Designing a minibinder for a DUF3859 domain-containing protein

The binder covers a threonine-rich face of strands and the surrounding loops on a DUF3859 domain-containing protein from Rhodobacterales. It has 66 residues, with three helices and a long loop before the third. Every structure and binding effect described here is predicted by computation, not measured.

Target sequence: MLRSVLALLLVSGPALAETAQYDPDRFEVTQGVFCEVPSSGRIEAPGTVAGHIELFAESPEFEWLTNVVPAVNGLSFGVKTEALDGMVYDGVVLTLTHPQFAESGATAQSYVTMLGGASSSINAYTFDTKEELATGTWSFTATRNGDILYSALFEVVPPEAAPEIASACGGLPIS

Starting binder: QSFAEEFQEAFEEFLEEYREEKGLSEEEYESLKKFVSGDEIVNIQLKDFDHDRFVDFLRKFLEENQ

The two are predicted to dock like this:
Amino acid sequence: MLRSVLALLLVSGPALAETAQYDPDRFEVTQGVFCEVPSSGRIEAPGTVAGHIELFAESPEFEWLTNVVPAVNGLSFGVKTEALDGMVYDGVVLTLTHPQFAESGATAQSYVTMLGGASSSINAYTFDTKEELATGTWSFTATRNGDILYSALFEVVPPEAAPEIASACGGLPIS
Amino acid sequence: QSFAEEFQEAFEEFLEEYREEKGLSEEEYESLKKFVSGDEIVNIQLKDFDHDRFVDFLRKFLEENQ
Repeated sequence: MLRSVLALLLVSGPALAETAQYDPDRFEVTQGVFCEVPSSGRIEAPGTVAGHIELFAESPEFEWLTNVVPAVNGLSFGVKTEALDGMVYDGVVLTLTHPQFAESGATAQSYVTMLGGASSSINAYTFDTKEELATGTWSFTATRNGDILYSALFEVVPPEAAPEIASACGGLPIS
Repeated sequence: QSFAEEFQEAFEEFLEEYREEKGLSEEEYESLKKFVSGDEIVNIQLKDFDHDRFVDFLRKFLEENQ
């Protein structure tokens, strides 16, 4: 019987891409979750509900490598992208889709960003308001010059469905 | 066929189905087409957008291109 071990070699090629799609010869794409960090500034972003995006002096590190995100204030989640050619990709439109927000009515937001550079880049969303705690599937899609660079899905869940993450950023009650 | 070309073709098929299902106006249809092309910032918060239908499309595309 000749059904040999070659199948193991084929499995070693693709990354865990079942929730994200990208060209692995061009990019390394990682999804993750972290506790909100202070921003170093902001840029106007009229295609977003907040009207701006936050900047970080250093790229935050993912505390959890997962696409399952509990809907709690002060939690951030997103995509870290490394351009394997070391180039900066400017003029990237990042589009987020999500369940409809109860107050604004929004189902999509977008802004211009860049990917890659000397190290990785991160694009993350932080739950800041009540309406942003919208459970369901969220998507991040990055496009440039009409070409898709990546698409990634997140499952935003009730806090009780991911309790370890949900409680990690809340701190201890003050008594 | 490149990843981007495959996605574009699949997305165009989704848009045709979606347009028929929802009865989109020409303006609504053109706005949704620009969603993936990156030709402009999405300046609308797509309030009547069927997000679940779009998620189904993305999941199918991801499964078929694993």

Each round changes the running best binder, initially this one, and is judged against it.

Round 1. Does changing phenylalanine 3 to histidine and glycine 38 to alanine favour binding or disfavour it? Result: The prediction strongly disfavours it. In the running best, Phe3 in the first helix rests against target Gln21, Tyr22 and Ile148, while loop residue Gly38 grazes target Val93 and Thr143. The variant has no reliable pose, and either change could be responsible.

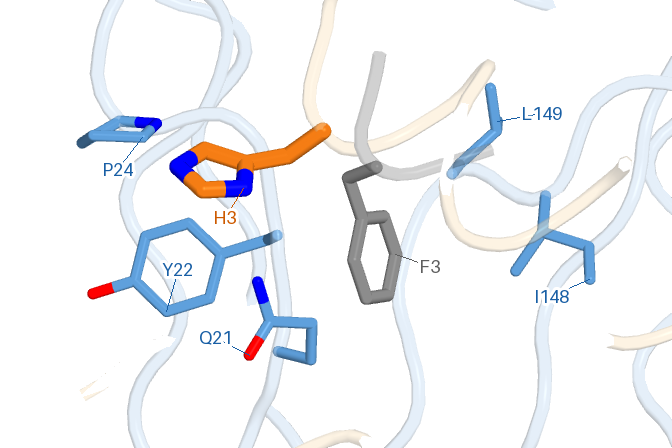
Phenylalanine 3 to histidine near target Gln21, Tyr22 and Ile148, with the old side chain gray, the new one orange and target residues blue. Only one of the repeated predictions is pictured each time, with dashes for its possible hydrogen bonds; the text goes by what most predictions agree on, which may be fewer bonds.

Round 2. Is binding enhanced by changing serine 37 to glutamate? Result: No, predicted binding is essentially unaltered, and the running best stands. This second-helix position goes from brushing target Thr143 and Gly146 to hydrogen bonding with Thr143 through its backbone. Binder Lys47 loses its bond to target Gln100 and binder Phe49 leaves target Thr107, perhaps offsetting the gain.

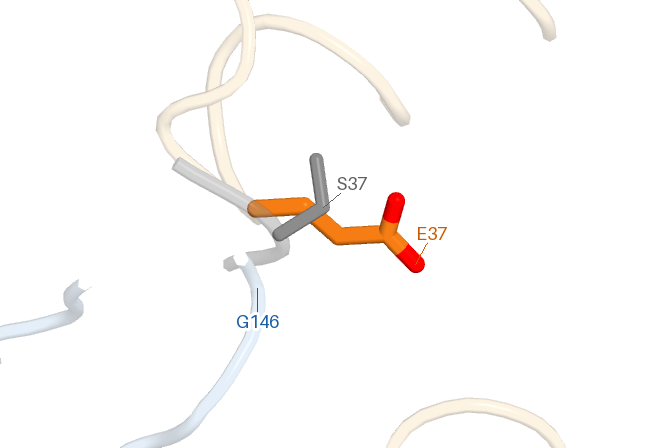
Serine 37 to glutamate beside target Gly146.

Round 3. How does changing valine 42 to isoleucine, glutamine 45 to arginine and histidine 51 to leucine alter the interaction? Result: The modelled interaction is greatly diminished, with no dependable pose. Beforehand, the Val42 backbone bonds to target Ser110, Gln45 touches target Val49 and Ala106, and His51 bonds to target Thr97 and Thr137. Leucine cannot make those side-chain hydrogen bonds, one possible cause among the three changes.

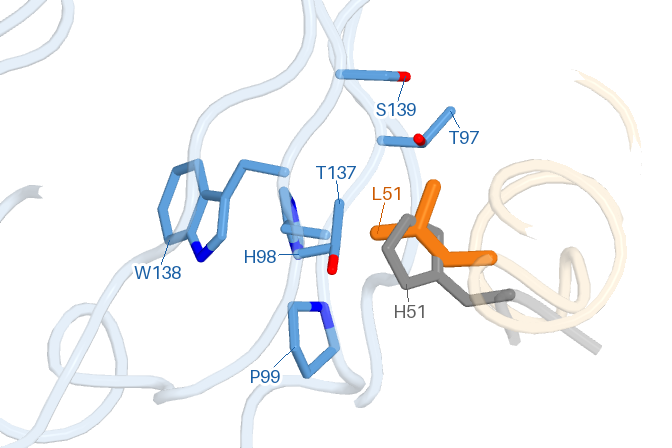
Histidine 51 to leucine, overlaid on the earlier pose near target Thr97, His98 and Thr137.

Round 4. Is changing phenylalanine 7 to tyrosine likely to gain or lose affinity? Result: It is expected to lose affinity. Both rings lie against target Ile148, so the added hydroxyl may suit this nonpolar contact poorly. The two contacts lost in round 2 vanish again, but they bring no net penalty there and are a doubtful explanation.

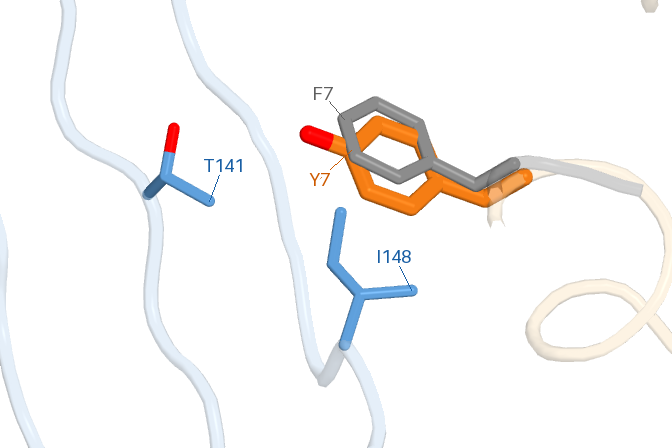
Phenylalanine 7 to tyrosine near target Thr141 and Ile148.

Round 5. Any binding penalty from alanine 4 to serine, valine 55 to phenylalanine and glutamine 66 to glutamate? Result: Yes, a large predicted penalty, and no trustworthy pose. The original residues meet target Asp147, Thr137 and Glu18, respectively. A ring might crowd Thr137, or the new glutamate might repel Glu18, but the effects cannot be separated.

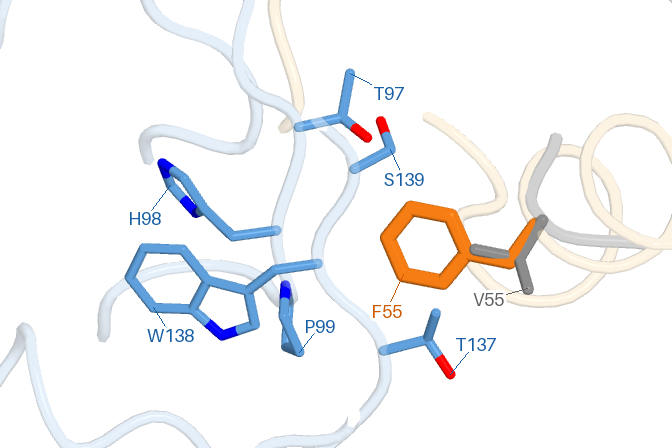
Valine 55 to phenylalanine, overlaid on the earlier pose near target Pro99, Thr137 and Trp138.

Round 6. Does changing lysine 47 to histidine, leucine 58 to threonine and arginine 59 to phenylalanine favour binding? Result: It heavily disfavours computed binding, leaving the pose uncertain. In the running best, Lys47 bonds to target Gln100 and Ser104, Leu58 meets target Leu153, and Arg59 bonds to target Thr137 and forms a salt bridge with target Glu155. Phenylalanine cannot replace that charge pair, though all three changes may matter.

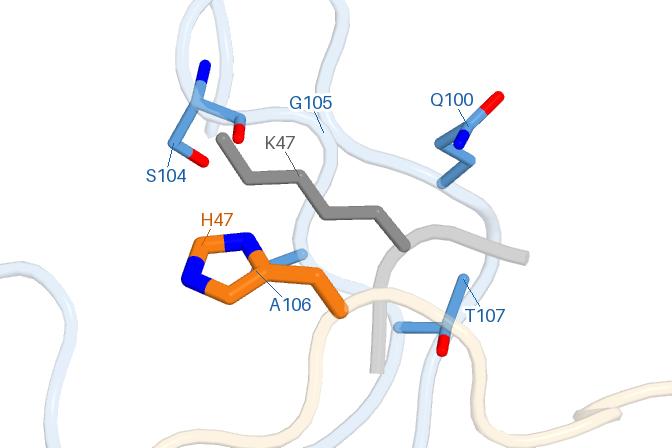
Lysine 47 to histidine near target Gln100, Ser104 and Gly105.

Round 7. Is binding enhanced by leucine 62 to isoleucine? Result: Yes, in the prediction, and this becomes the running best. The third-helix side chain keeps target Thr19, Ala20 and Leu153 and trades target Gln21 for Glu18, while binder Arg59 gains contact with Leu153. Branching nearer the backbone may fit this patch better while keeping its nonpolar character.

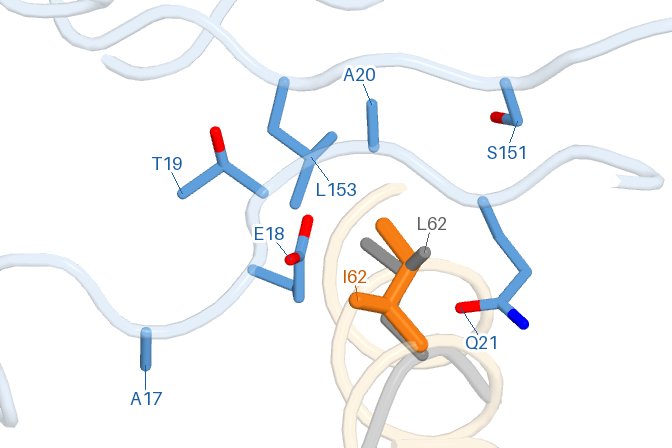
Leucine 62 to isoleucine near target Glu18, Thr19, Ala20 and Leu153.

Round 8. How does asparagine 65 to histidine alter the interaction? Result: The predicted interaction is diminished. Asn65, late in the third helix, nestles against target Gln21 and hydrogen bonds to it through the binder backbone. His65 only skims Gln21, suggesting that the bulkier ring prevents a close approach.

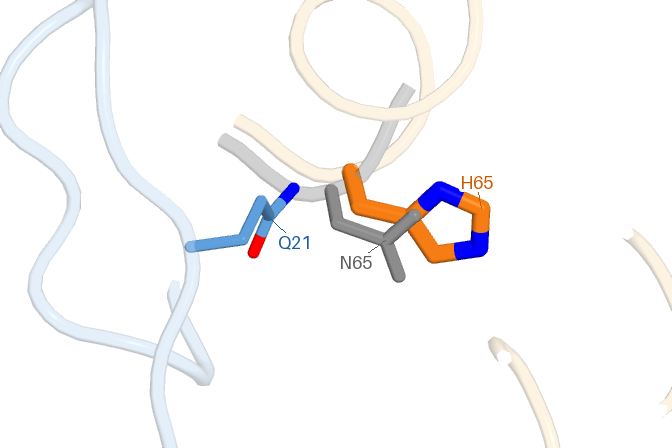
Asparagine 65 to histidine beside target Gln21.

Round 9. Is changing aspartate 39 to glutamate and histidine 51 to asparagine likely to gain or lose affinity? Result: A gain is predicted, and both changes carry forward. Loop position 39 gives up a faint contact with target Gly146. Asn51, in the third helix, leaves target Pro99 but keeps hydrogen bonds to target Thr97 and the backbones of His98 and Thr137. A compact amide seems sufficient for that network, though neither change can take sole credit.

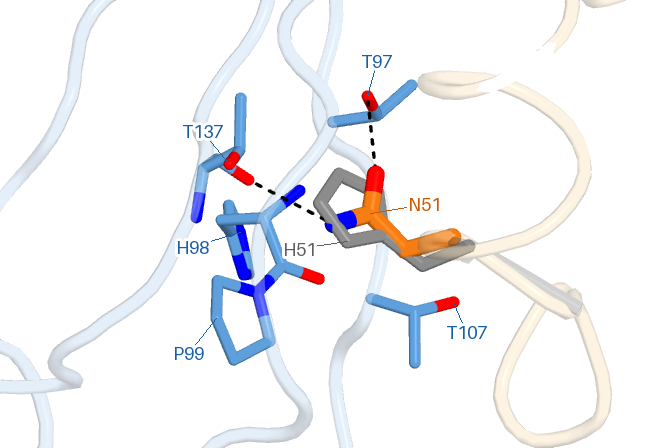
Histidine 51 to asparagine near target Thr97, His98, Pro99 and Thr137.

Round 10. Any penalty from leucine 46 to phenylalanine, lysine 47 to asparagine and leucine 58 to alanine? Result: Yes, a severe one in the model. Phe46 keeps its backbone bond to target Thr107 but leaves target Ala108. The shorter Asn47 loses bonds to target Gln100 and Ser104, while Ala58 still touches target Leu153. A loosened loop is plausible, but contacts also shift in the first and third helices.

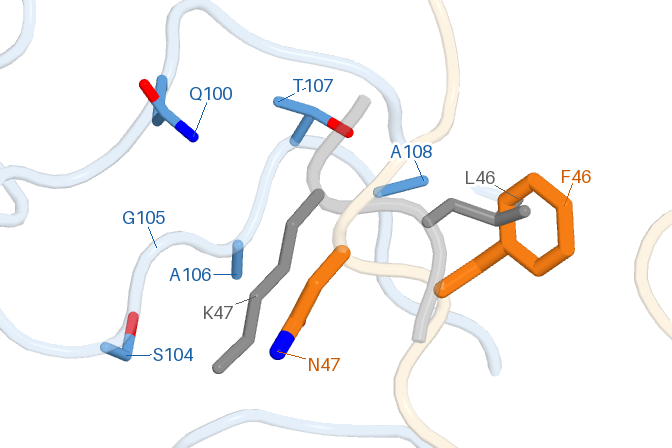
Leucine 46 to phenylalanine and lysine 47 to asparagine near target Gln100, Ser104, Thr107 and Ala108.

Round 11. Does changing phenylalanine 3 to leucine, glutamine 8 to asparagine and phenylalanine 11 to leucine favour binding? Result: The prediction favours it, and all three first-helix changes are kept. Leu3 retains target Gln21 and Tyr22 but releases Asp23 and Ile148. Asn8 grazes target Asp147 as well as Gly146, and position 11 has no lasting target contact before or after. These contacts do not explain the gain.

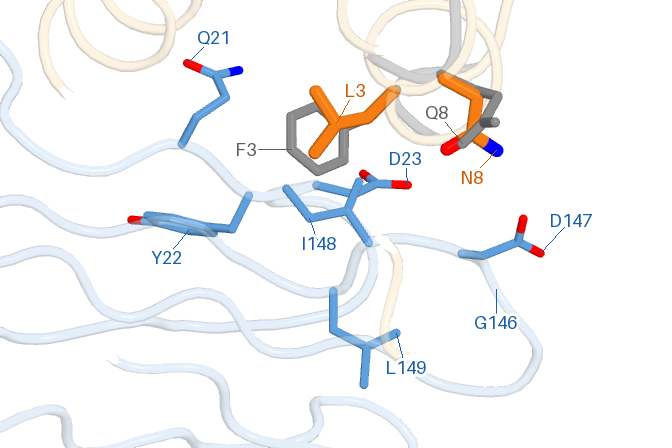
Phenylalanine 3 to leucine and glutamine 8 to asparagine near target Gln21, Tyr22, Gly146 and Asp147.

Round 12. Is binding enhanced by glutamine 45 to methionine? Result: No, predicted binding is sharply diminished. Loop residue Gln45 bonds to the backbone of target Thr48 and touches target Val49, whereas Met45 merely brushes target Met114. The binder shifts, and its Arg59 loses the bond to target Thr137. Methionine lacks the amide that probably anchors this loop.

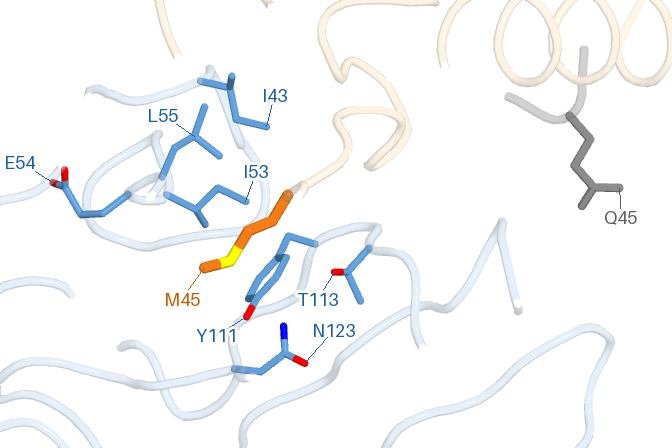
Glutamine 45 to methionine, with the old binder overlaid on the new pose near target Ile53, Tyr111 and Thr113.

Round 13. How does leucine 58 to phenylalanine alter the interaction? Result: The computed interaction is much diminished. Leu58, in the third helix, sits against target Leu153, but Phe58 yields no credible pose. The ring may be too large. Since the smaller threonine and alanine also fare badly, albeit alongside other changes, the site may demand a close fit.

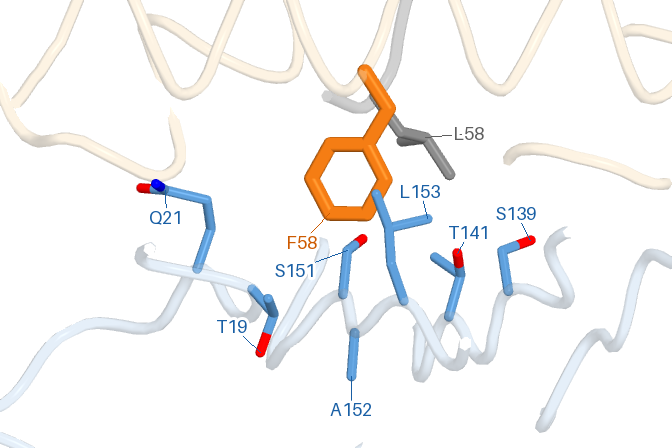
Leucine 58 to phenylalanine near target Ser139, Ser151 and Leu153.

Round 14. Is changing glutamate 40 to arginine, valine 42 to threonine and phenylalanine 54 to glutamine likely to gain or lose affinity? Result: A large loss is expected, with no convincing pose. Beforehand, Glu40 has no persistent target contact, the Val42 backbone bonds to target Ser110, and Phe54 covers target Thr97. Two nonpolar side chains become polar and a charge reverses, so the cause is unresolved.

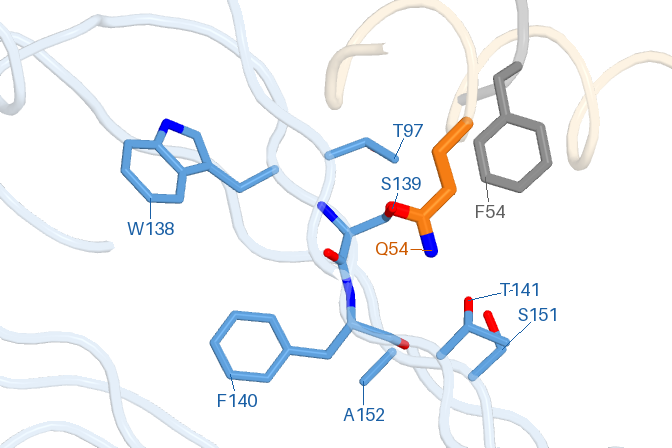
Phenylalanine 54 to glutamine, overlaid on the earlier pose near target Thr97 and Ser139.

Round 15. Any penalty from valine 36 to leucine? Result: None; it is a predicted bonus and joins the running best. Neither side chain holds a contact with the target, although binder Gln45 now also presses against target Thr48. The benefit may be indirect, as leucine generally suits a helix better than valine and could steady the second helix.

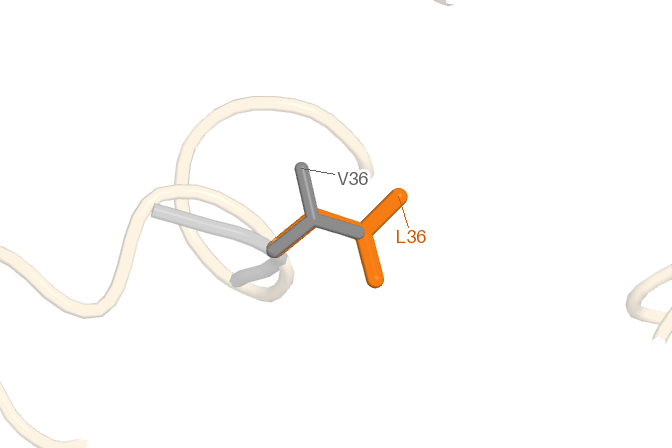
Valine 36 to leucine, with no target residue close enough to draw.

Round 16. Does changing phenylalanine 35 to alanine, isoleucine 41 to methionine and glutamine 45 to valine favour binding? Result: It strongly disfavours modelled binding, and no reliable pose emerges. In the running best, Phe35 covers target Thr95 and Ala108 through Ser110, Ile41 meets target Val93 and Ser110 through Val112, and Gln45 bonds to the target backbone from Pro46 to Thr48. Losing either the nonpolar fit or the amide could account for this.

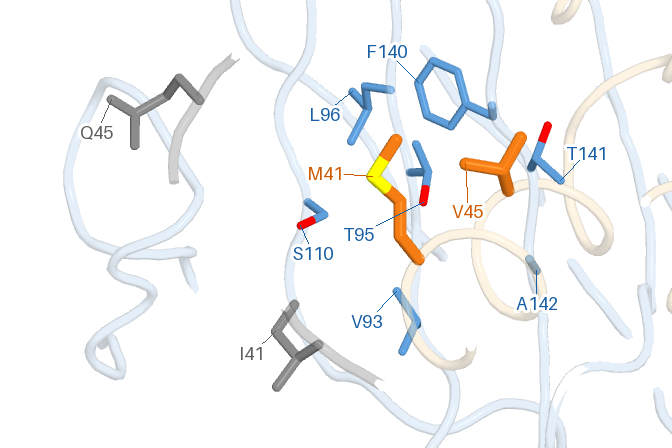
Isoleucine 41 to methionine and glutamine 45 to valine, overlaid on the earlier pose near target Val93, Thr95 and Ser110.

Round 17. Is binding enhanced by phenylalanine 54 to leucine and valine 55 to tyrosine? Result: No, it is greatly diminished in the prediction. Leu54 still touches target Thr97, and Tyr55 reaches beyond target Thr137 to Trp138 and Leu153, with a hydrogen bond to Glu155. However, binder Gln45 loses target Thr48 and Val49, so the reshaped helix surface may unseat the loop.

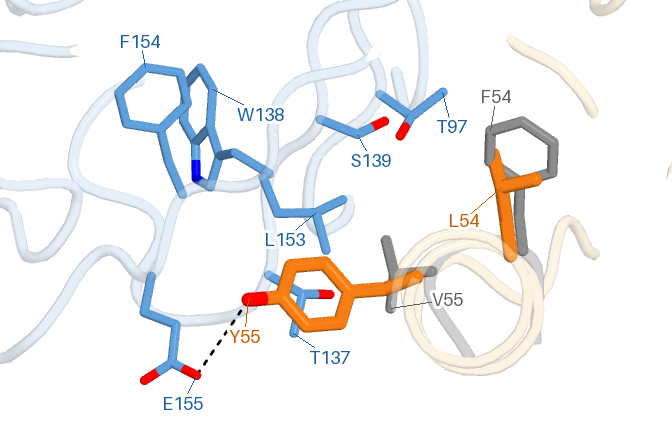
Phenylalanine 54 to leucine and valine 55 to tyrosine near target Thr97, Thr137, Leu153 and Glu155.

Round 18. How does phenylalanine 54 to glutamine alone alter the interaction? Result: The predicted interaction is greatly diminished. A hydrogen bond replaces the ring's packing on target Thr97. Binder Phe35 and Val42 rearrange their contacts, and binder Asn8 loses a bond to target Gly146. The ring probably supplies bulk that an amide cannot, and this change could suffice to explain round 14.

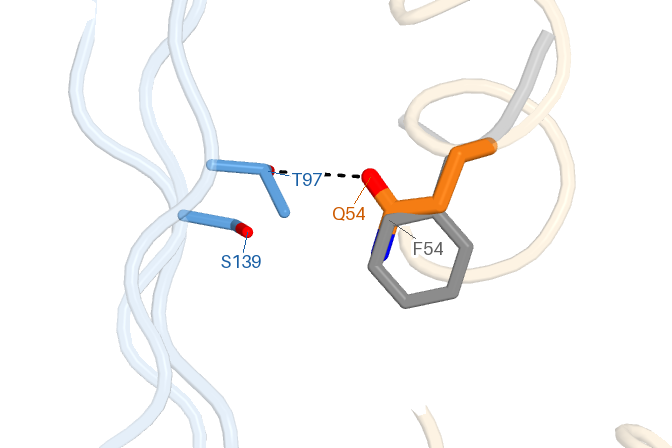
Phenylalanine 54 to glutamine near target Thr97 and Ser139.

The overall best is the round 15 design, which carries Leu3, Asn8, Leu11, Leu36, Glu39, Asn51 and Ile62. It has a confidently modelled interface and is predicted to bind far better than the start.

Final binder: QSLAEEFNEALEEFLEEYREEKGLSEEEYESLKKFLSGEEIVNIQLKDFDNDRFVDFLRKFIEENQ

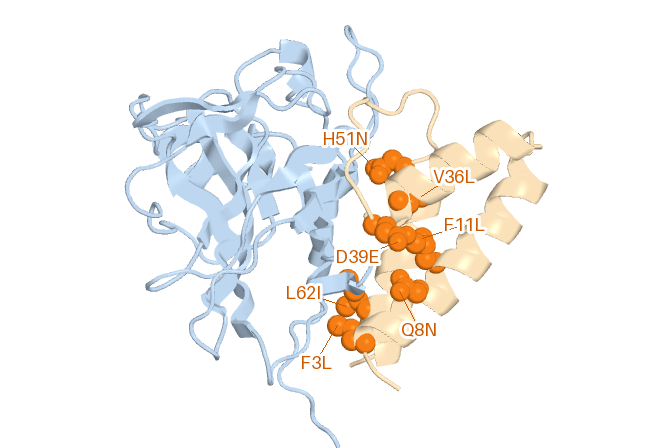
The final complex, with the target pale blue, the binder pale orange and side chains that differ from the start as orange spheres.

What does this target want? The predictions favour closely fitted nonpolar side chains on its strands: binder Phe7 on target Ile148, Phe54 on target Thr97, and Leu58 and Ile62 around target Leu153. They also favour binder Gln45 bonding to the target loop around Thr48, compact Asn65 beside target Gln21, and Leu36 away from the interface.

With less certainty, because these positions change only in groups, they favour nonpolar Leu3, Phe35, Ile41 and Leu46, a hydrogen-bonding residue at 51, long Lys47 reaching target Ser104, and positive Arg59 facing target Glu155. They discourage removing the amide at 45, making 54 polar, adding a hydroxyl at 7, and placing rings at 58, 65 or possibly 55. An extra hydrogen bond does not reliably repay a disturbed fit.